# Side-chain substitutions in a minibinder against fibrillarin

The starting design is a 90-residue helical minibinder set against fibrillarin, an rRNA 2'-O-methyltransferase from Euryarchaeota.

Target sequence: MLERLELLNPKYSKFIAFLHKKKISLDKNAKILYLGAAAGTTVSLFSKIVPNGVIYAVEFSWKPMRKLISLSEDLDNIIPLFFDANKPDEYKQYVELVDLIYEDISQKNQIEIANKNAELFLKDEGLLLTMLKTKSIDSTRNPREVASEEVQRLDTKFNILDIIILNPFYKDHTAIMARYNHKKE

Starting design: MSEEEVLKIFEIKKKAFKKHNPELVERIKKEAGREITEEEYDDLLYFALFEIAVIVKKEGLDPKKVFEKIYKKYPRLKRFKRKIEQIAKR

Structure prediction before any mutation:
């Protein structure tokens, strides 16, 4: 499935743009926590990648959430969660430990959100893939400098695997891929 | 907790949804710039059903026995039947 997605137009979603530059491996039964699901364009791609898995799709905005609910009626492995990703304690009883956290939230505290959710939900050796929008953090500074500083805000339990600039398809977006180790101090 | 107690919890959540979730309703109204429509309230009941499905799973109750009674009384919620049954069994 992932190889077939690499053939899609990279402008279709940030995840497709990422796949044009980096290979990722996901088991067909993988469990995913998706932060910032919106109307579910990229969530639906993950649903096809992990047909025996599950996507816990967190979205705070009501209009996109209604579209996500409708999409999930036809895609059995999507579970919409109408919550604020800043407050993962509010949905911790609904989400099991996951193999991947995918984050696409345009907030200044993107890394803090990723850390909070990883602490509660990310399996040992699980992956974080976060789509950092540097202008949402600081629109007045060099995007590479902003991204570099934000990477340093990741919990020390993360080992950075790659930092991928999504230009030209997604200007001022950088994908950060990291592996989580619960035992690292 | 019994099937009958779970059904009572659902009735409370449905009947008092607006009064028990004022922050959520206010957030939606602020985003939309208008009052919530009846169709939007029906969509929100998905989340009441979702909470019931979690309780049904946790208590080891038969999802069919609980949700068939809900759908018989509230047929418009049947559109969520397949999703809710999967949540209750997962």
């Amino acid at each position: 499935m992932l190889e077939r997605l690499e053939l899609l137009n990279p402008k279709y979603s940030k995840f497709i743009a990422f796949l044009h530059k980096k290979k990722i491996s996901l088991d067909k039964n993988a469990k995913i926590l998706y932060l910032g699901a919106a109307a579910g364009t990229t969530v639906s791609l993950f649903s096809k990648i992990v047909p025996n898995g599950v996507i816990y799709a967190v979205e705070f905005s009501w209009k996109p959430m209604r579209k996500l609910i409708s999409l999930s009626e036809d895609l059995d492995n999507i579970i919409p969660l109408f919550f604020d990703a800043n407050k993962p304690d509010e949905y911790k009883q609904y989400v099991e430990l996951v193999d991947l956290i995918y984050e696409d939230i345009s907030q200044k505290n993107q890394i803090e959100i990723a850390n909070k959710n990883a602490e509660l939900f990310l399996k040992d050796e699980g992956l974080l893939l976060t789509m950092l929008k540097t202008k949402s953090i600081d629109s007045t500074r060099n995007p590479r400098e902003v991204a570099s500083e934000e990477v340093q805000r990741l919990d020390t339990k993360f080992n950075i695997l790659d930092i991928i600039i999504l230009n030209p398809f997604y200007k001022d977006h950088t994908a950060i891929m990291a592996r989580y180790n619960h035992k690292k101090e | 907790m019994s099937e009958e107690e779970v059904l009572k919890i659902f009735e409370i959540k449905k009947k008092a949804f607006k009064k028990h979730n004022p922050e959520l309703v206010e957030r939606i109204k602020k985003e939309a710039g208008r009052e919530i429509t009846e169709e939007e309230y029906d969509d929100l009941l998905y989340f009441a059903l979702f909470e019931i499905a979690v309780i049904v799973k946790k208590e080891g109750l038969d999802p069919k026995k609980v949700f068939e009674k809900i759908y018989k009384k509230y047929p418009r919620l049947k559109r969520f039947k397949r999703k809710i049954e999967q949540i209750a069994k997962r």

The binder's second helix lies against target Phe60, Trp62 and Phe82. Its third runs from target Trp62 and Arg66 past Ile69 to Tyr94, and its fifth meets the loop around target Asp76. All structures and binding effects here come from computation, and none is an experimental measurement.

Substitutions are always in the binder. Each design is built from and compared with the baseline, the best design so far.

1. Q: What do Leu24→Val and Lys83→Tyr do? A: Predicted affinity falls. Val24 still touches target Phe82, while Tyr83 trades lysine's hydrogen bonds to the target backbone at Leu75, Asp76 and Ile78 for contact with Ile79 and Pro80. The bulky ring may fit poorly, but either substitution could be responsible.

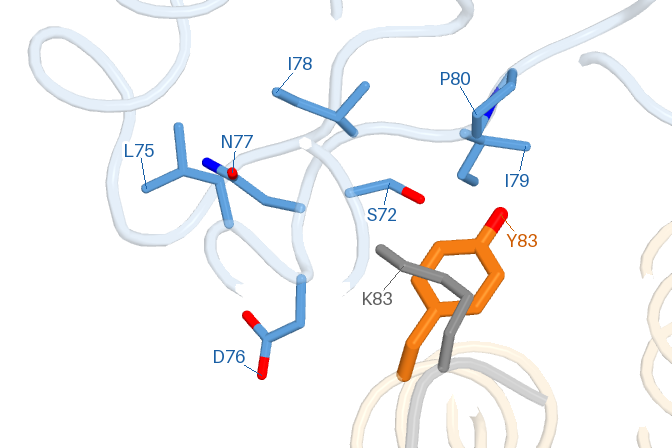
Lys83→Tyr, with the old side chain gray, the new one orange, and target residues including Asp76, Ile79 and Pro80 blue. Each close-up shows one of several predicted models, with close polar atoms joined by dashes; the text goes by what most predictions agree on, which may be fewer bonds.

2. Q: How does Gln86→Phe fare? A: It is predicted to bind far more tightly and becomes the baseline. Glutamine touched only target Asp76, whereas the ring also reaches Val54, Asn77 and Ile79, probably covering nonpolar surface. Binder Tyr46 also gains a hydrogen bond to the backbone of target Pro80.

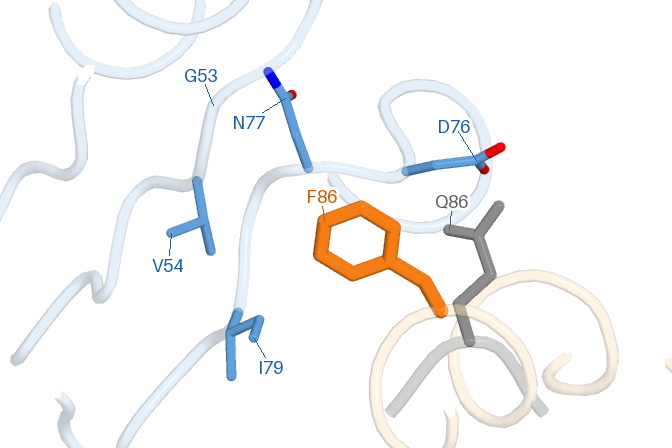
Gln86→Phe beside target Val54, Asp76, Asn77 and Ile79.

3. Q: What follows from Leu24→Thr with Ala32→Leu? A: The pair is computed to be favorable and is carried forward. Thr24 keeps the contact with target Phe82. Alanine had no steady partner, but Leu32 reaches target Trp62 and Lys63. That added nonpolar contact is a plausible cause, though its effect is not isolated.

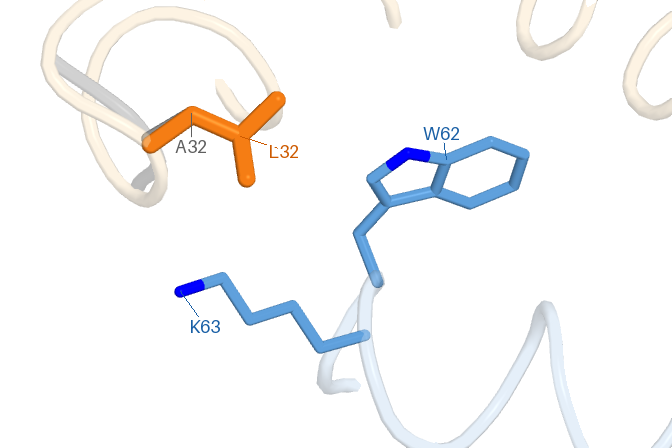
Ala32→Leu with target Trp62 and Lys63.

4. Q: What is the effect of Ile28→Glu? A: The design is predicted to bind more weakly. Isoleucine spanned target Trp62 and Phe82, while glutamate meets Trp62 and Lys63, and binder Arg27 loses its hold on target Phe60 and Phe82. A charged group probably suits this aromatic patch poorly.

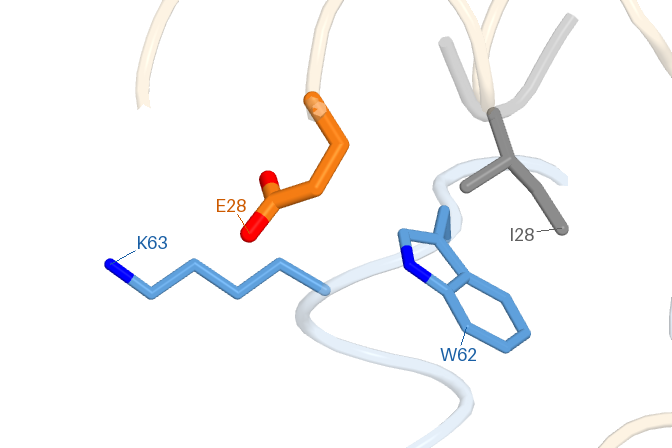
Ile28→Glu near target Trp62 and Lys63, with the old binder laid onto the new pose.

5. Q: How does Lys83→Ile compare? A: It is predicted to be tolerated, and the baseline stays. Lysine's hydrogen bonds to the target backbone disappear, while isoleucine rests against target Ser72, Asp76 and Ile79. Nonpolar contact may make up for the lost bonds.

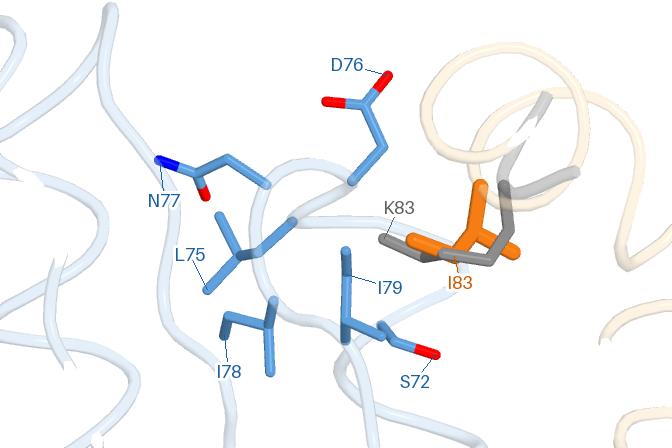
Lys83→Ile beside target Ser72, Asp76 and Ile79.

6. Q: What happens with Phe47→Ile? A: It is disfavored by the calculation. The ring touched target Met65, Ile69 and Phe82, and isoleucine retains only Phe82. Being hydrophobic seems insufficient here without the reach to span the target's helix and strand.

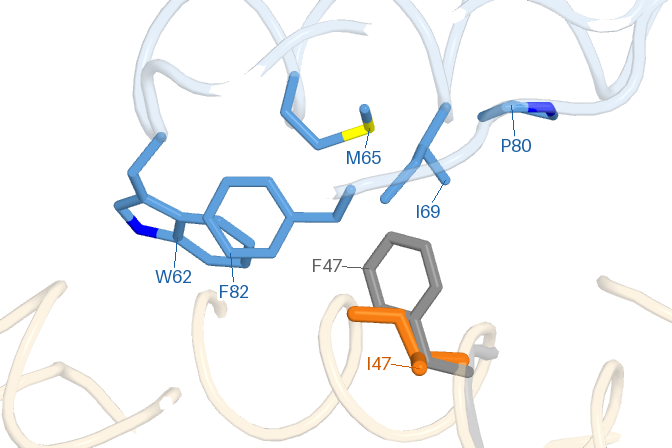
Phe47→Ile among target Met65, Ile69 and Phe82.

7. Q: What do Glu40→Asp and Arg82→Leu do together? A: They are computed to be unfavorable. The shorter Asp40 keeps the hydrogen bond to target Trp62 and the salt bridge to Arg66, but no longer lies snugly against them. Leu82 gives up a salt bridge to target Asp76. Either loss could matter.

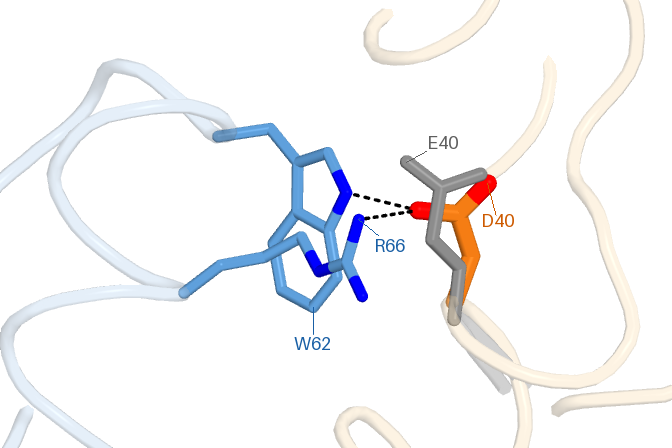
Glu40→Asp with target Trp62 and Arg66.

8. Q: How do Arg27→Tyr and Glu40→Gln fare? A: Predicted affinity falls sharply. Tyr27 preserves arginine's contacts with target Phe60 and Phe82. Neutral Gln40 stays against target Trp62 and Arg66 but loses the hydrogen bond and salt bridge, making it the likelier cause, though the pair is not separated.

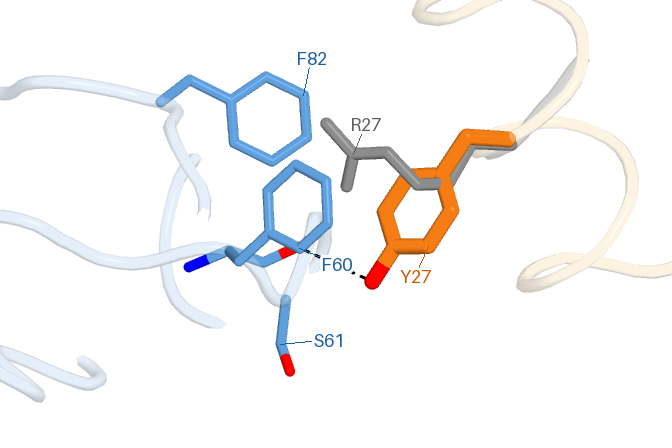
Arg27→Tyr beside target Phe60, Ser61 and Phe82.

9. Q: What comes of Leu32→Tyr with Phe80→Asn? A: The pair is predicted to be severely damaging. Tyr32 touches target Trp62 and Lys63 as leucine did. Asn80 loses the ring's close contact with target Ile69 and Glu73, and binder Tyr46 and Lys83 lose hydrogen bonds to the target backbone. Phe80 may help seat the fifth helix, although Tyr32 could share the blame.

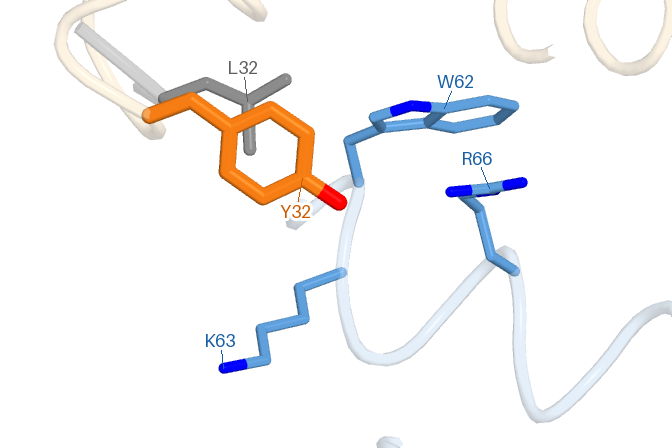
Leu32→Tyr near target Trp62, Lys63 and Arg66.

10. Q: What does Glu51→Asn do? A: Predicted affinity is about unchanged, so the baseline keeps Glu51. Glutamate leaned against target Tyr94, and asparagine hydrogen-bonds to it instead. The two interactions appear to be of similar worth.

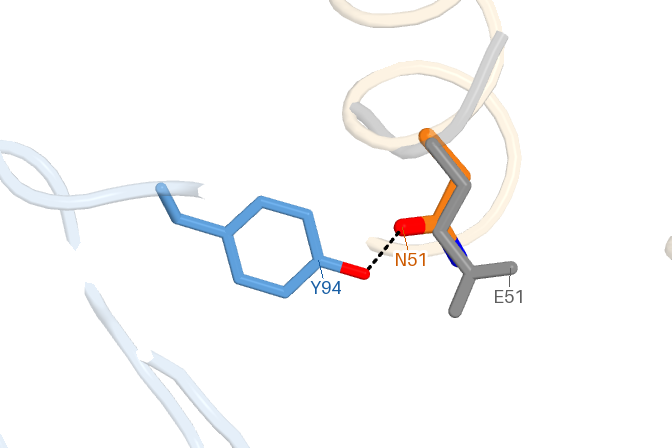
Glu51→Asn beside target Tyr94.

11. Q: How do Glu40→Asp and Phe86→His compare with the baseline? A: The design is predicted to bind far more weakly. Asp40 retains only its salt bridge to target Arg66. His86 touches target Asp76 but leaves Val54, Asn77 and Ile79, suggesting that a smaller, more polar ring covers this patch poorly. Both substitutions may contribute.

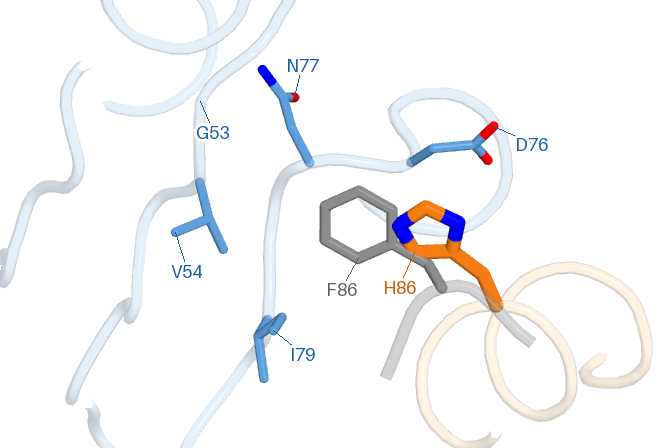
Phe86→His with target Val54, Asp76, Asn77 and Ile79.

12. Q: What follows from Leu32→Met and Arg90→Met? A: They are computed to be roughly neutral and are not kept. Met32 holds target Trp62 but releases Lys63. Met90 moves from target Val54 to Tyr56 and Ile79, shedding both a salt bridge to Glu96 and a likely repulsion from Lys31. These effects may cancel.

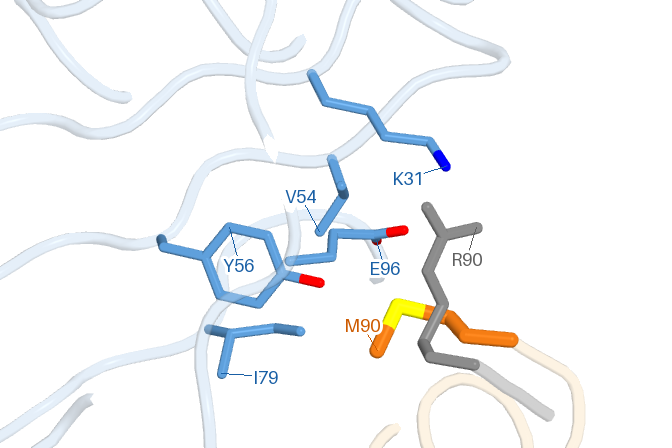
Arg90→Met among target Lys31, Val54, Tyr56, Ile79 and Glu96.

13. Q: What happens with Glu40→Ala and Glu51→Ser? A: Predicted affinity falls. Ala40 can make neither the hydrogen bond to target Trp62 nor the salt bridge to Arg66, and Ser51 hardly reaches target Tyr94. Both side chains seem too short to replace glutamate's contacts, and their shares of the cost are unknown.

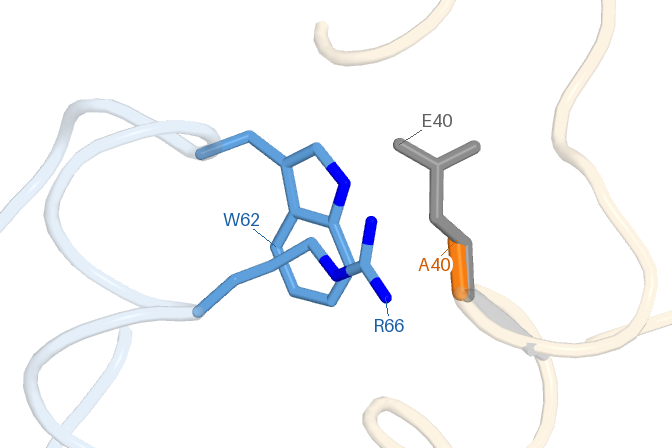
Glu40→Ala beside target Trp62 and Arg66.

14. Q: What is the effect of Lys83→Ala with Phe86→Arg? A: The pair is strongly disfavored by the calculation. Ala83 drops lysine's hydrogen bonds to the target backbone and, unlike isoleucine, offers little contact in return. Arg86 gains a salt bridge to target Asp76 and a hydrogen bond to the Gly53 backbone, but abandons Val54 and Ile79. The new polar contacts apparently cannot repay the combined losses.

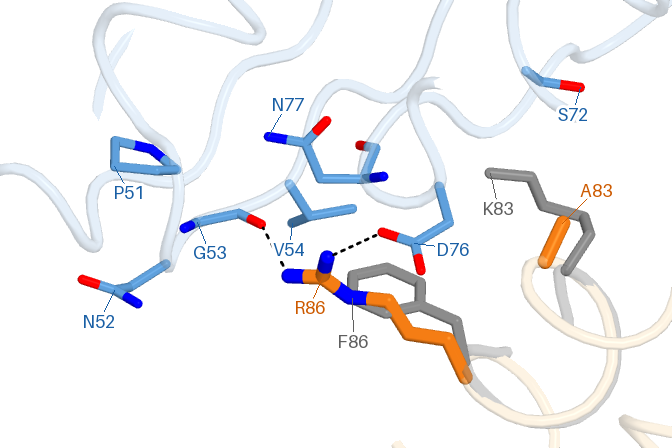
Phe86→Arg and Lys83→Ala near target Gly53, Val54, Ser72 and Asp76.

15. Q: How do Phe47→Gln and Phe86→Asp fare? A: They are computed to be highly unfavorable. Gln47 hydrogen-bonds to the backbone of target Phe82 and touches Phe83, but leaves Met65 and Ile69. Asp86 loses the ring's contacts and only grazes target Asp76, which may repel it. Removing both rings probably uncovers nonpolar surface at each site.

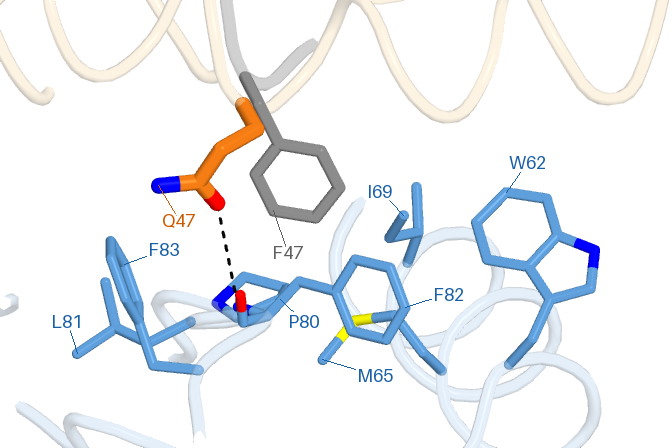
Phe47→Gln among target Met65, Ile69, Phe82 and Phe83.

16. Q: What do Ile9→Leu and Tyr46→Ile do? A: Predicted affinity rises, and both join the baseline. Position 9 has no steady target contact before or after. Ile46 keeps target Ile69 but gives up Pro80 and its backbone hydrogen bond, while binder Phe47 and Phe50 now reach that proline. The helix may settle more comfortably, but the contacts do not clearly explain the gain or assign it to either substitution.

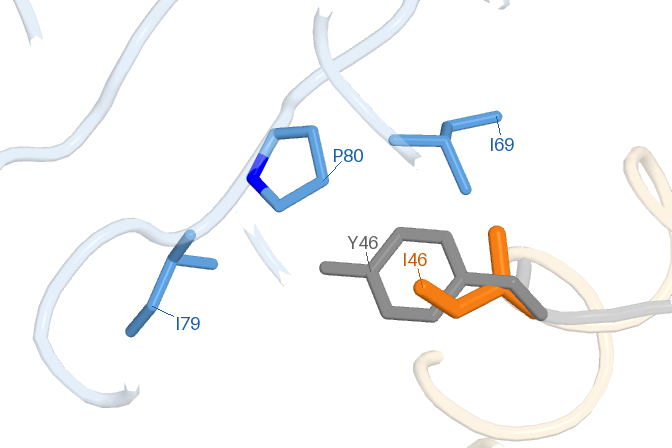
Tyr46→Ile with target Ile69, Ile79 and Pro80.

17. Q: What comes of Glu39→Asp with Glu40→Lys? A: The pair is predicted to be very damaging. Both glutamates formed salt bridges with target Arg66, and Glu40 also hydrogen-bonded to target Trp62. The new design cannot be placed reliably on the target, so its contacts are unknown. Repulsion between Lys40 and target Arg66 is a reasonable guess.

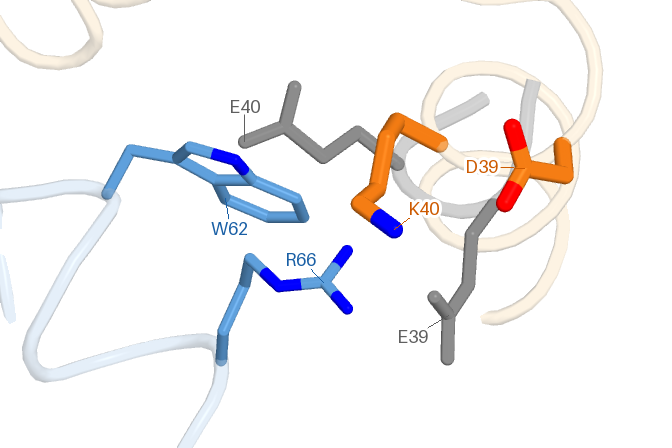
Glu40→Lys and Glu39→Asp with target Trp62 and Arg66.

The best design overall is design 16, which carries Ile9→Leu, Leu24→Thr, Ala32→Leu, Tyr46→Ile and Gln86→Phe. It is predicted to bind far more tightly than the start, and its interface is modelled with confidence.

Final sequence: MSEEEVLKLFEIKKKAFKKHNPETVERIKKELGREITEEEYDDLLIFALFEIAVIVKKEGLDPKKVFEKIYKKYPRLKRFKRKIEFIAKR

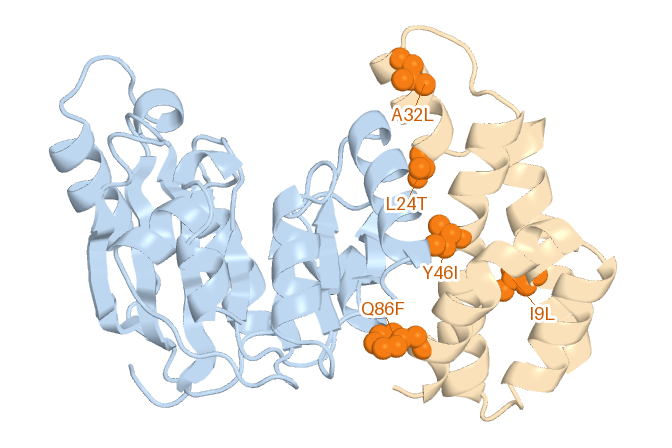
The final complex, with the target pale blue, the binder pale orange, and side chains that differ from the start as orange spheres.

Against this target, the predictions favor aromatic rings at two binder positions. Phe86, the clearest single gain, covers target Val54 and Ile79, while Phe47 spans target Met65, Ile69 and Phe82. They also favor nonpolar Ile28 against target Trp62 and Phe82, and glutamate at position 40, whose length and charge appear to suit target Trp62 and Arg66. Every design replacing that glutamate is disfavored, though each carries a second substitution.

Leu32 with Thr24, and Ile46 with Leu9, are favored as pairs, and the case for keeping Phe80 and Arg82 also rests on paired changes. Binder positions 51, 83 and 90 look more permissive, accepting asparagine, isoleucine and methionine respectively, the last alongside Met32. The predictions argue against shrinking Phe47, removing or reversing the negative charge facing target Arg66, and putting polar or charged side chains at binder positions 28, 47 or 86, even when they bring a new hydrogen bond or salt bridge.